Student: A lysine sits on a strand of adrenal ferredoxin, facing both chains of an antibody Fv. How does the antibody meet it?

The target sequence is: SSSEDKITIHFINRDGEKLTTQGKIGDSLLDVVVENNLDIDGFGACEGTLACSTCHLIFEDHIYEKLDAITDEENDMLDLAYGLTDRSRLGCQIYLTKSMDNMTVRVPDAVADARQSVDVGKNS

The starting antibody is: VH: QVQLVQSGAEVKKPGASVKVSCKAFGYTFTDHFMHWVRQAPGQGLEWVGWINPGRGSTRYAQKFQGRVTMTRDTSISTAYMELSRLRSDDTAVYYCARGKDWFDPYVLDYWGQGTMVTVSS VL: DIQMTQSPSSVSASVGDRVTIACQASQSVENFLNWYQQRPGKAPQLLIYKASTLHSGVPSRFSGSGSGTDFTLTINSLQPEDFATYYCQQDLTNNLTFGGGTKLEIK

Predicted complex (target, then binder):
């Protein structure tokens, strides 16, 4: 695709390091993580089927305010996520738009899922 | 008020270690990265590394790999930086500095008063 | 690592003057550029982040501009408290780097 179809996204992973990559407009954030093989352990375990909350991401206020309204299905699954915030969404449900270019998204510190509990880092 | 209060000045001999503390007030300690930045006399600022107090994960500038250890005690909201095998060119003021927020963790919005570490024989 | 070069290394100015300070990155840092003020004997203080956003409590006489590799800090109508050293810092990468500083001295 052309460069007009791609945007840059900065992920801050669980350890605090930036992972900078590109994604195509229309892809989900899960697609971006998977297609670019980002080092985010346990991310997207249900492959976007809303059967888990492991694609939980936290958004900047100005980005969050412009996201499509959360569905009841996403909200029910998101409520199971560790570290839920007022700016949390499931990345598999968020599709890239041009206004998201250069946005920063935060990966929550821990991952939990009804199918498994995985803490991929230290917490004191 | 957000406030970072550091331990007092230290005088050390070459080859020794130093551990500087930084106690945080006025905010949730585990919600912000803690950075360490040093400044040799008459010189500019040099980033040493950060710790994520929530996870305990760290990243160090390459220059300090193998000589620096950053830790924290969340029960007393205190971060620590220990520098080993000290050399005379480690003489500097060592600052702790707080990462601004979730999305700008490397923007340093509040700084401690600094701890002078002098390394001399 | 991204090298940050500041110019000039020092500047003399009078109260009321307008001063500009430049910062150049060795490669693009997008808008991930921050400015700090350090008064003599004091810790640095954040002035501007994301190239142009004033930190809370910073007077409006301070402004930042630029993107990519070339950035400018501007101080309109200098006040006595503005005589200090100014540092730029990039935070695009995981290895934070500072410029060498620009000392602003009273003329």
């Amino acid at each position: 695709s052309s460069s007009e179809d791609k945007i840059t996204i900065h992920f801050i992973n669980r350890d605090g390091e930036k992972l900078t990559t590109q994604g195509k407009i229309g892809d989900s954030l899960l697609d971006v993580v998977v297609e670019n093989n980002l080092d985010i352990d346990g991310f997207g375990a249900c492959e976007g089927t809303l059967a888990c909350s492991t694609c939980h991401l936290i958004f900047e206020d100005h980005i969050y305010e412009k996201l499509d309204a959360i569905t009841d299905e996403e909200n029910d699954m998101l409520d199971l996520a560790y570290g839920l915030t007022d700016r949390s969404r499931l990345g598999c449900q968020i599709y890239l738009t041009k206004s998201m270019d250069n946005m920063t998204v935060r990966v929550p510190d821990a991952v939990a899922d009804a199918r498994q509990s995985v803490d991929v880092g230290k917490n004191s | 008020q957000v406030q970072l209060v550091q331990s007092g000045a230290e005088v050390k001999k070459p080859g020794a270690s130093v551990k500087v503390s930084c106690k945080a007030f006025g905010y949730t300690f585990t919600d912000h990265f803690m950075h360490w930045v040093r400044q040799a006399p008459g010189q500019g600022l040099e980033w040493v590394g950060w710790i994520n107090p929530g996870r305990g994960s760290t990243r160090y500038a390459q220059k300090f790999q193998g000589r620096v250890t950053m830790t924290r005690d969340t029960s007393i909201s205190t971060a620590y930086m220990e520098l080993s095998r000290l050399r005379s060119d480690d003489t500097a003021v060592y600052y702790c500095a707080r990462g601004k927020d979730w999305f700008d963790p490397y923007v340093l919005d509040y700084w401690g008063q600094g701890t002078m570490v002098t390394v001399s024989s | 690592d991204i090298q940050m070069t500041q110019s000039p290394s020092s500047v003399s100015a009078s109260v009321g003057d307008r001063v500009t300070i430049a910062c150049q990155a060795s490669q693009s840092v997008e808008n991930f550029l921050n400015w700090y003020q350090q008064r003599p004997g004091k810790a640095p203080q954040l002035l501007i982040y994301k190239a142009s956003t004033l930190h809370s409590g910073v007077p409006s006489r301070f402004s930042g501009s630029g993107s990519g590799t070339d950035f400018t800090l501007t101080i309109n109508s200098l006040q006595p408290e503005d005589f200090a050293t100014y540092y730029c810092q990039q935070d695009l990468t995981n290895n934070l780097t500072f410029g060498g500083g620009t000392k602003l001295e009273i003329k």

Tutor: That is K18, which meets CDR-H3 and CDR-L3. Nearby, CDR-H2 covers R14 through E17, and CDR-L1 faces histidine H10. Target residues have no prefix, while H: and L: mark the heavy and light chains, each numbered sequentially. The structures, and every gain, loss or unchanged result, are computed estimates rather than measurements.

Student: What happens in the first round, with H:N52→D in CDR-H2?

Tutor: Predicted affinity stays about level, so the starting antibody remains the working design. The asparagine grazes R14, D15 and D109, and the aspartate only R14. The pose shifts, and D15 loses its salt bridge with H:R55 and its packing with H:S57, at no evident net cost.

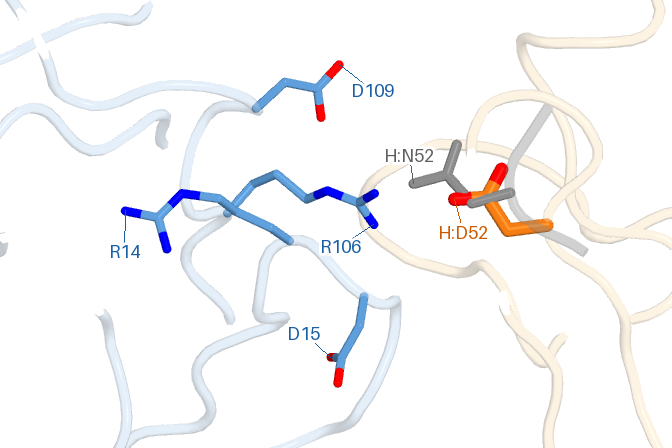
H:N52→D near R14, D15, R106 and D109, with the old side chain gray, the new one orange and target residues blue. Throughout, dashed lines are the polar contacts of just the one model drawn; a bond that most other predictions lack is treated as absent in the text.

Student: And L:E30→L in CDR-L1?

Tutor: Predicted affinity increases, and the substitution joins the working design. Glutamate's hydrogen bond to H10 gives way to light leucine contacts with T8, H10 and N102, while neighbouring L:N31 gains a hydrogen bond to N102. That bond may help, as may having no charge to strip of water here.

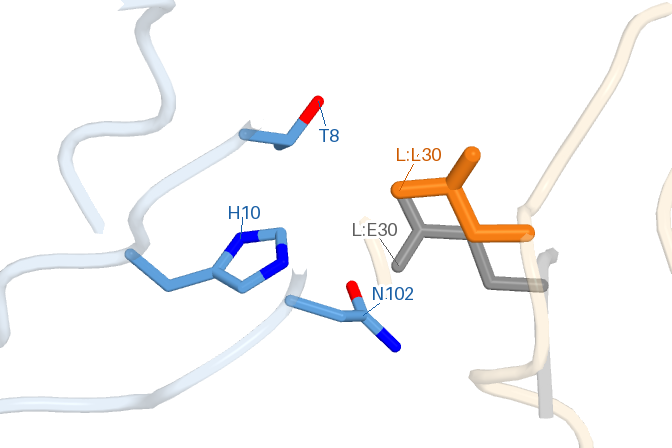
L:E30→L beside T8, H10 and N102.

Student: What does L:D91→E do in CDR-L3?

Tutor: It makes little difference to predicted affinity, so aspartate stays. Both residues hydrogen-bond to K18 through their backbone. The longer glutamate adds a salt bridge to that lysine, but desolvation and lost flexibility may cancel the attraction.

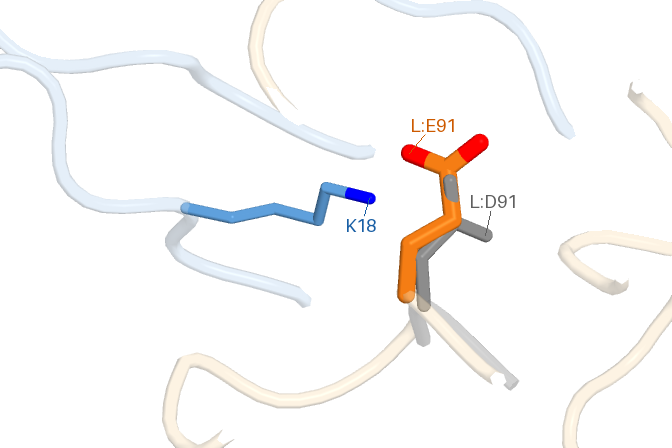
L:D91→E beside K18.

Student: How about H:S57→A in CDR-H2?

Tutor: The predicted effect is neutral, and serine is retained. Alanine still rests against D15 but lacks the hydroxyl that bonds to its backbone. H:N52 picks up a hydrogen bond to that backbone, possibly compensating.

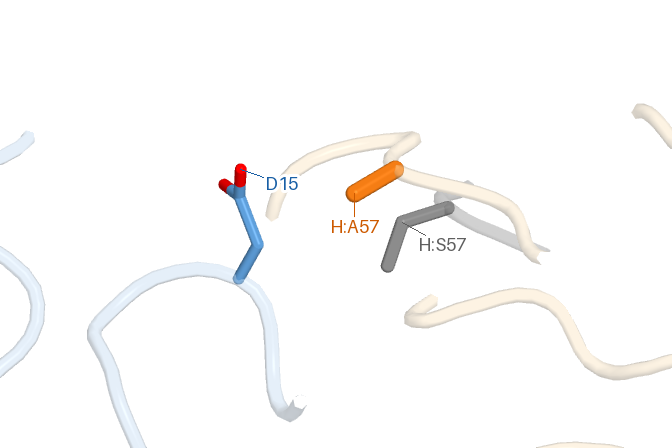
H:S57→A beside D15.

Student: What if L:L30→N and L:L92→H come together?

Tutor: Predicted affinity decreases, so both leucines stay. Asparagine trades leucine's glancing contacts for packing and a hydrogen bond with N102, while L:N31 loses its own bond there. In CDR-L3, histidine brushes H10 and K18 as leucine does, but misses T20. This round cannot assign the loss to either substitution.

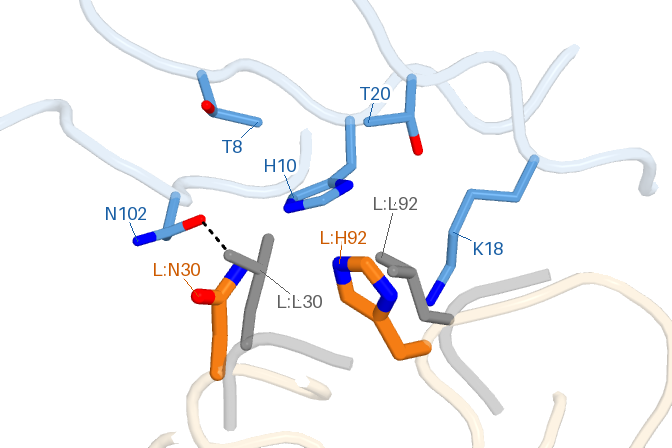
L:L30→N and L:L92→H among T8, H10, K18, T20 and N102.

Student: And L:L92→Y alone?

Tutor: There is a large decrease in predicted affinity, and the substitution is dropped. Leucine lies lightly against H10, K18 and T20, whereas with tyrosine the complex cannot be placed reliably. The ring may be too bulky, but there are no trustworthy contacts to confirm that.

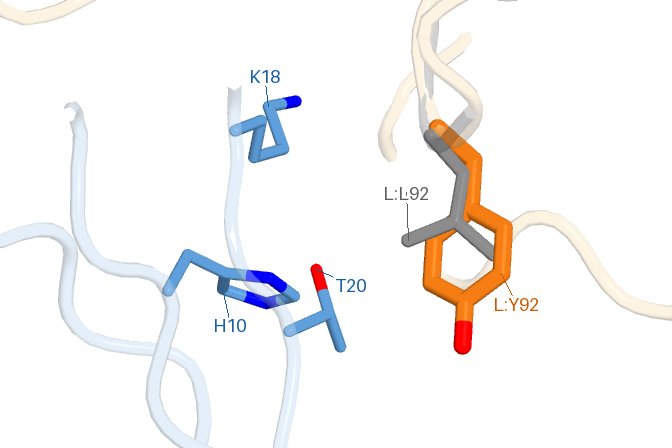
L:L92→Y near H10, K18 and T20.

Student: In CDR-H3, what comes of H:W102→M?

Tutor: Predicted affinity increases, and methionine is carried forward. It preserves tryptophan's packing against R106 and the hydrogen bond from its own backbone to that residue. It also settles against I58, although H:F103 loses its packing with V105. A flexible hydrophobic chain may fit this patch better than a broad, rigid ring.

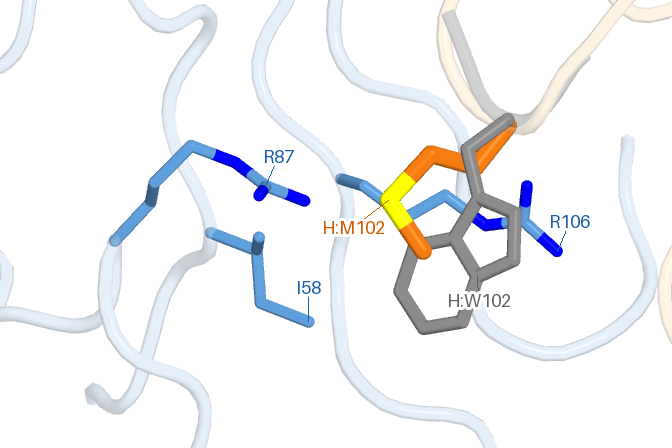
H:W102→M with I58, R87 and R106.

Student: What about L:N95→P in CDR-L3?

Tutor: It decreases predicted affinity, so asparagine remains. Neither residue keeps contact with the target, but others rearrange. L:N94 loses its packing on K18 and its bond to that residue's backbone, and H:W50 comes away from E17. A new L:D91 salt bridge to K18 and an L:N94 hydrogen bond to E17 apparently fail to compensate. Proline's restricted backbone probably reshapes the loop.

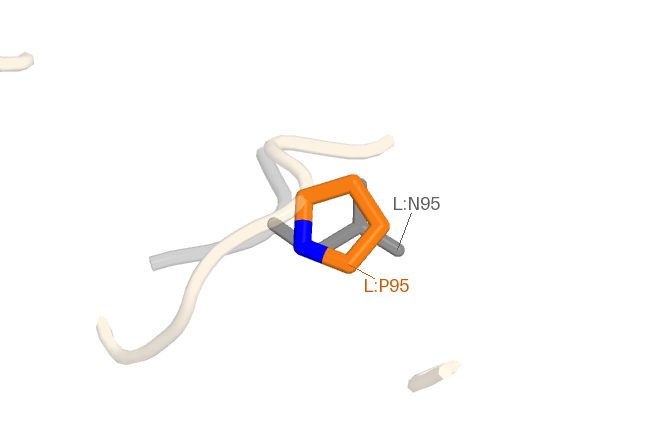
L:N95→P, with no target residue near enough to be drawn.

Student: How does H:R55→Q fare in CDR-H2?

Tutor: Predicted affinity is essentially unchanged, as is the working design. Arginine lies against R14 and D109, hydrogen-bonds to their backbones and forms a salt bridge with D15. Glutamine keeps only the D109 packing, which suggests that this elaborate network contributes little overall.

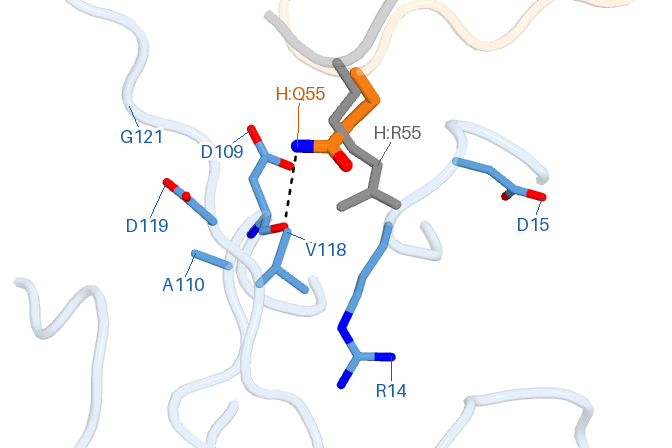
H:R55→Q amid residues including R14, D15 and D109.

Student: In the same loop, what about H:G56→Y with H:R59→E?

Tutor: Predicted affinity decreases sharply, and neither is kept. Glycine's faint contact with K122 disappears, along with arginine's packing and salt bridge with E17, and neither replacement holds on to the target. H:W50 leaves E17, H:Y106 loses its bond to the K18 backbone, L:N31 loses its bond to N102, and H:R55 approaches the likewise positive R14. Glutamate may repel E17, and tyrosine may strain the loop, but their effects cannot be separated.

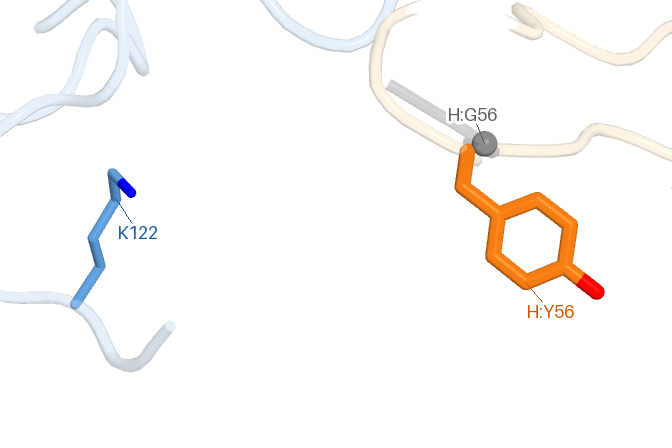
H:G56→Y near K122.

Student: What does L:N31→E do in CDR-L1?

Tutor: Predicted affinity decreases, so the working design keeps asparagine. Its amide hydrogen-bonds to N102, whereas glutamate finds no lasting contact. A longer, charged side chain that cannot donate a hydrogen bond seems a poor match here.

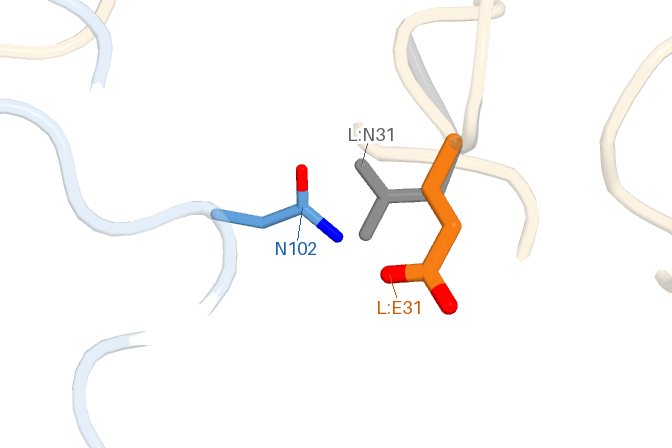
L:N31→E beside N102.

Student: And H:Y106→F in CDR-H3?

Tutor: This round brings a decrease in predicted affinity, and tyrosine stays. Both rings lie against K18, but phenylalanine loses the hydrogen bonds to the G16 and K18 backbones. Since the side chains differ only by a hydroxyl, those bonds are the likely explanation.

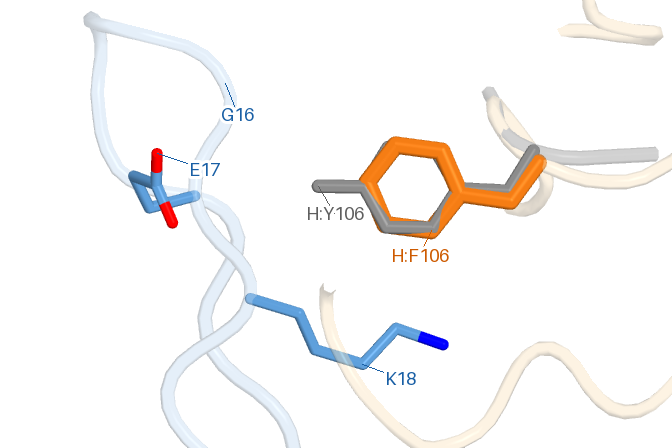
H:Y106→F alongside G16, E17 and K18.

Student: What happens with H:N52→L and H:R55→G together?

Tutor: The pair increases predicted affinity, and both enter the working design. Leucine skims R14, D15 and R106, as asparagine does, and also reaches G16. Glycine gives up arginine's contacts with R14, D15 and D109. Elsewhere, H:F103 loses its R106 packing and L:N31 its bond to N102. These contacts do not readily explain the gain, and this round alone credits neither substitution.

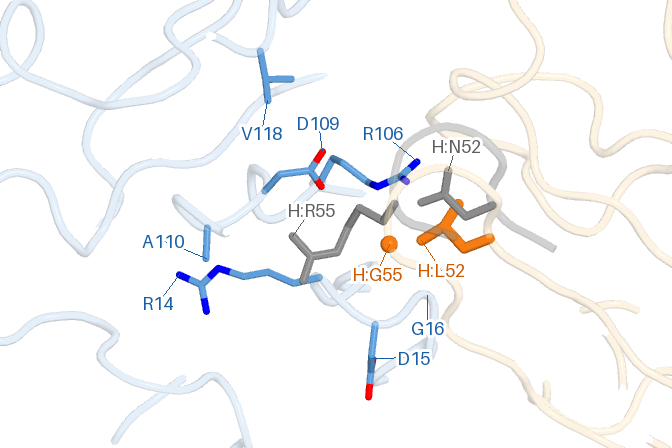
H:N52→L and H:R55→G near residues including R14, D15, G16, R106 and D109.

Student: What if H:G55→R restores the arginine?

Tutor: Predicted affinity holds about steady, so glycine remains. Where glycine has no stable contact, arginine leans on R14 and forms a salt bridge with D109. Because the previous gain survives arginine's return, H:L52 is its likely source, perhaps because a nonpolar side chain is easier to bury there.

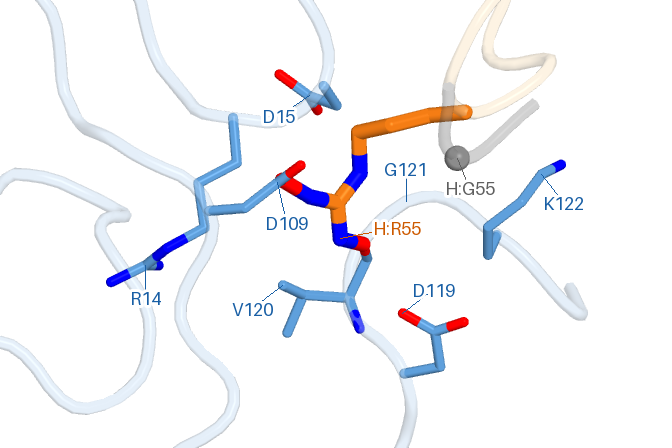
H:G55→R amid residues including R14, D15 and D109.

Student: Which design comes out best overall?

Tutor: The one carrying L:E30→L, H:W102→M, H:N52→L and H:R55→G. Its predicted affinity is far above that of the start, and its interface is modelled with confidence.

Its sequence is: VH: QVQLVQSGAEVKKPGASVKVSCKAFGYTFTDHFMHWVRQAPGQGLEWVGWILPGGGSTRYAQKFQGRVTMTRDTSISTAYMELSRLRSDDTAVYYCARGKDMFDPYVLDYWGQGTMVTVSS VL: DIQMTQSPSSVSASVGDRVTIACQASQSVLNFLNWYQQRPGKAPQLLIYKASTLHSGVPSRFSGSGSGTDFTLTINSLQPEDFATYYCQQDLTNNLTFGGGTKLEIK

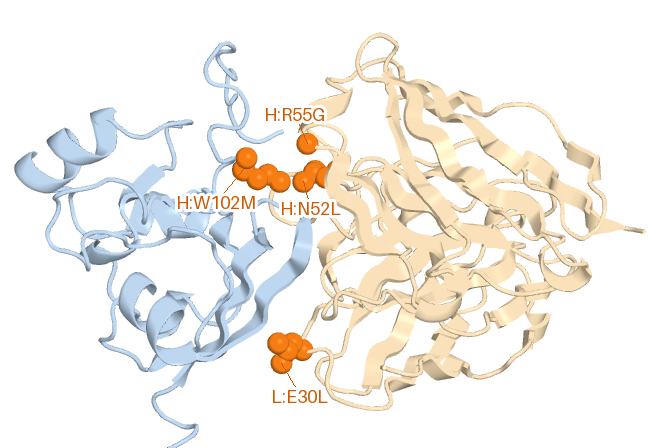
The whole final complex, with the target pale blue, the binder pale orange and side chains that differ from the start as orange spheres.

Student: So what does this target want from a binder?

Tutor: The predictions favor hydrogen bonds to the backbone of the G16 to K18 strand, from the H:Y106 hydroxyl and from L:N94, with the L:D91 and L:L92 backbones also bonding to K18. Aromatic H:F33 and H:W50 cover G16, and positive H:R59 pairs with E17. Elsewhere, H:F103 spreads over I58, F59, E60 and T104, H:P105 meets I12, and L:F32 meets H10, though no round tests these supporting residues individually.

They also favor flexible, hydrophobic methionine at H:102 against I58 and R106, and leucine at L:30 and probably H:52. H:55 tolerates quite different side chains, and added salt bridges there or at L:91 bring no clear predicted benefit. The changes to avoid are tyrosine at L:92, proline at L:95, glutamate at L:31 and removal of the H:Y106 hydroxyl, along with the pairings of H:Y56 with H:E59 and L:N30 with L:H92.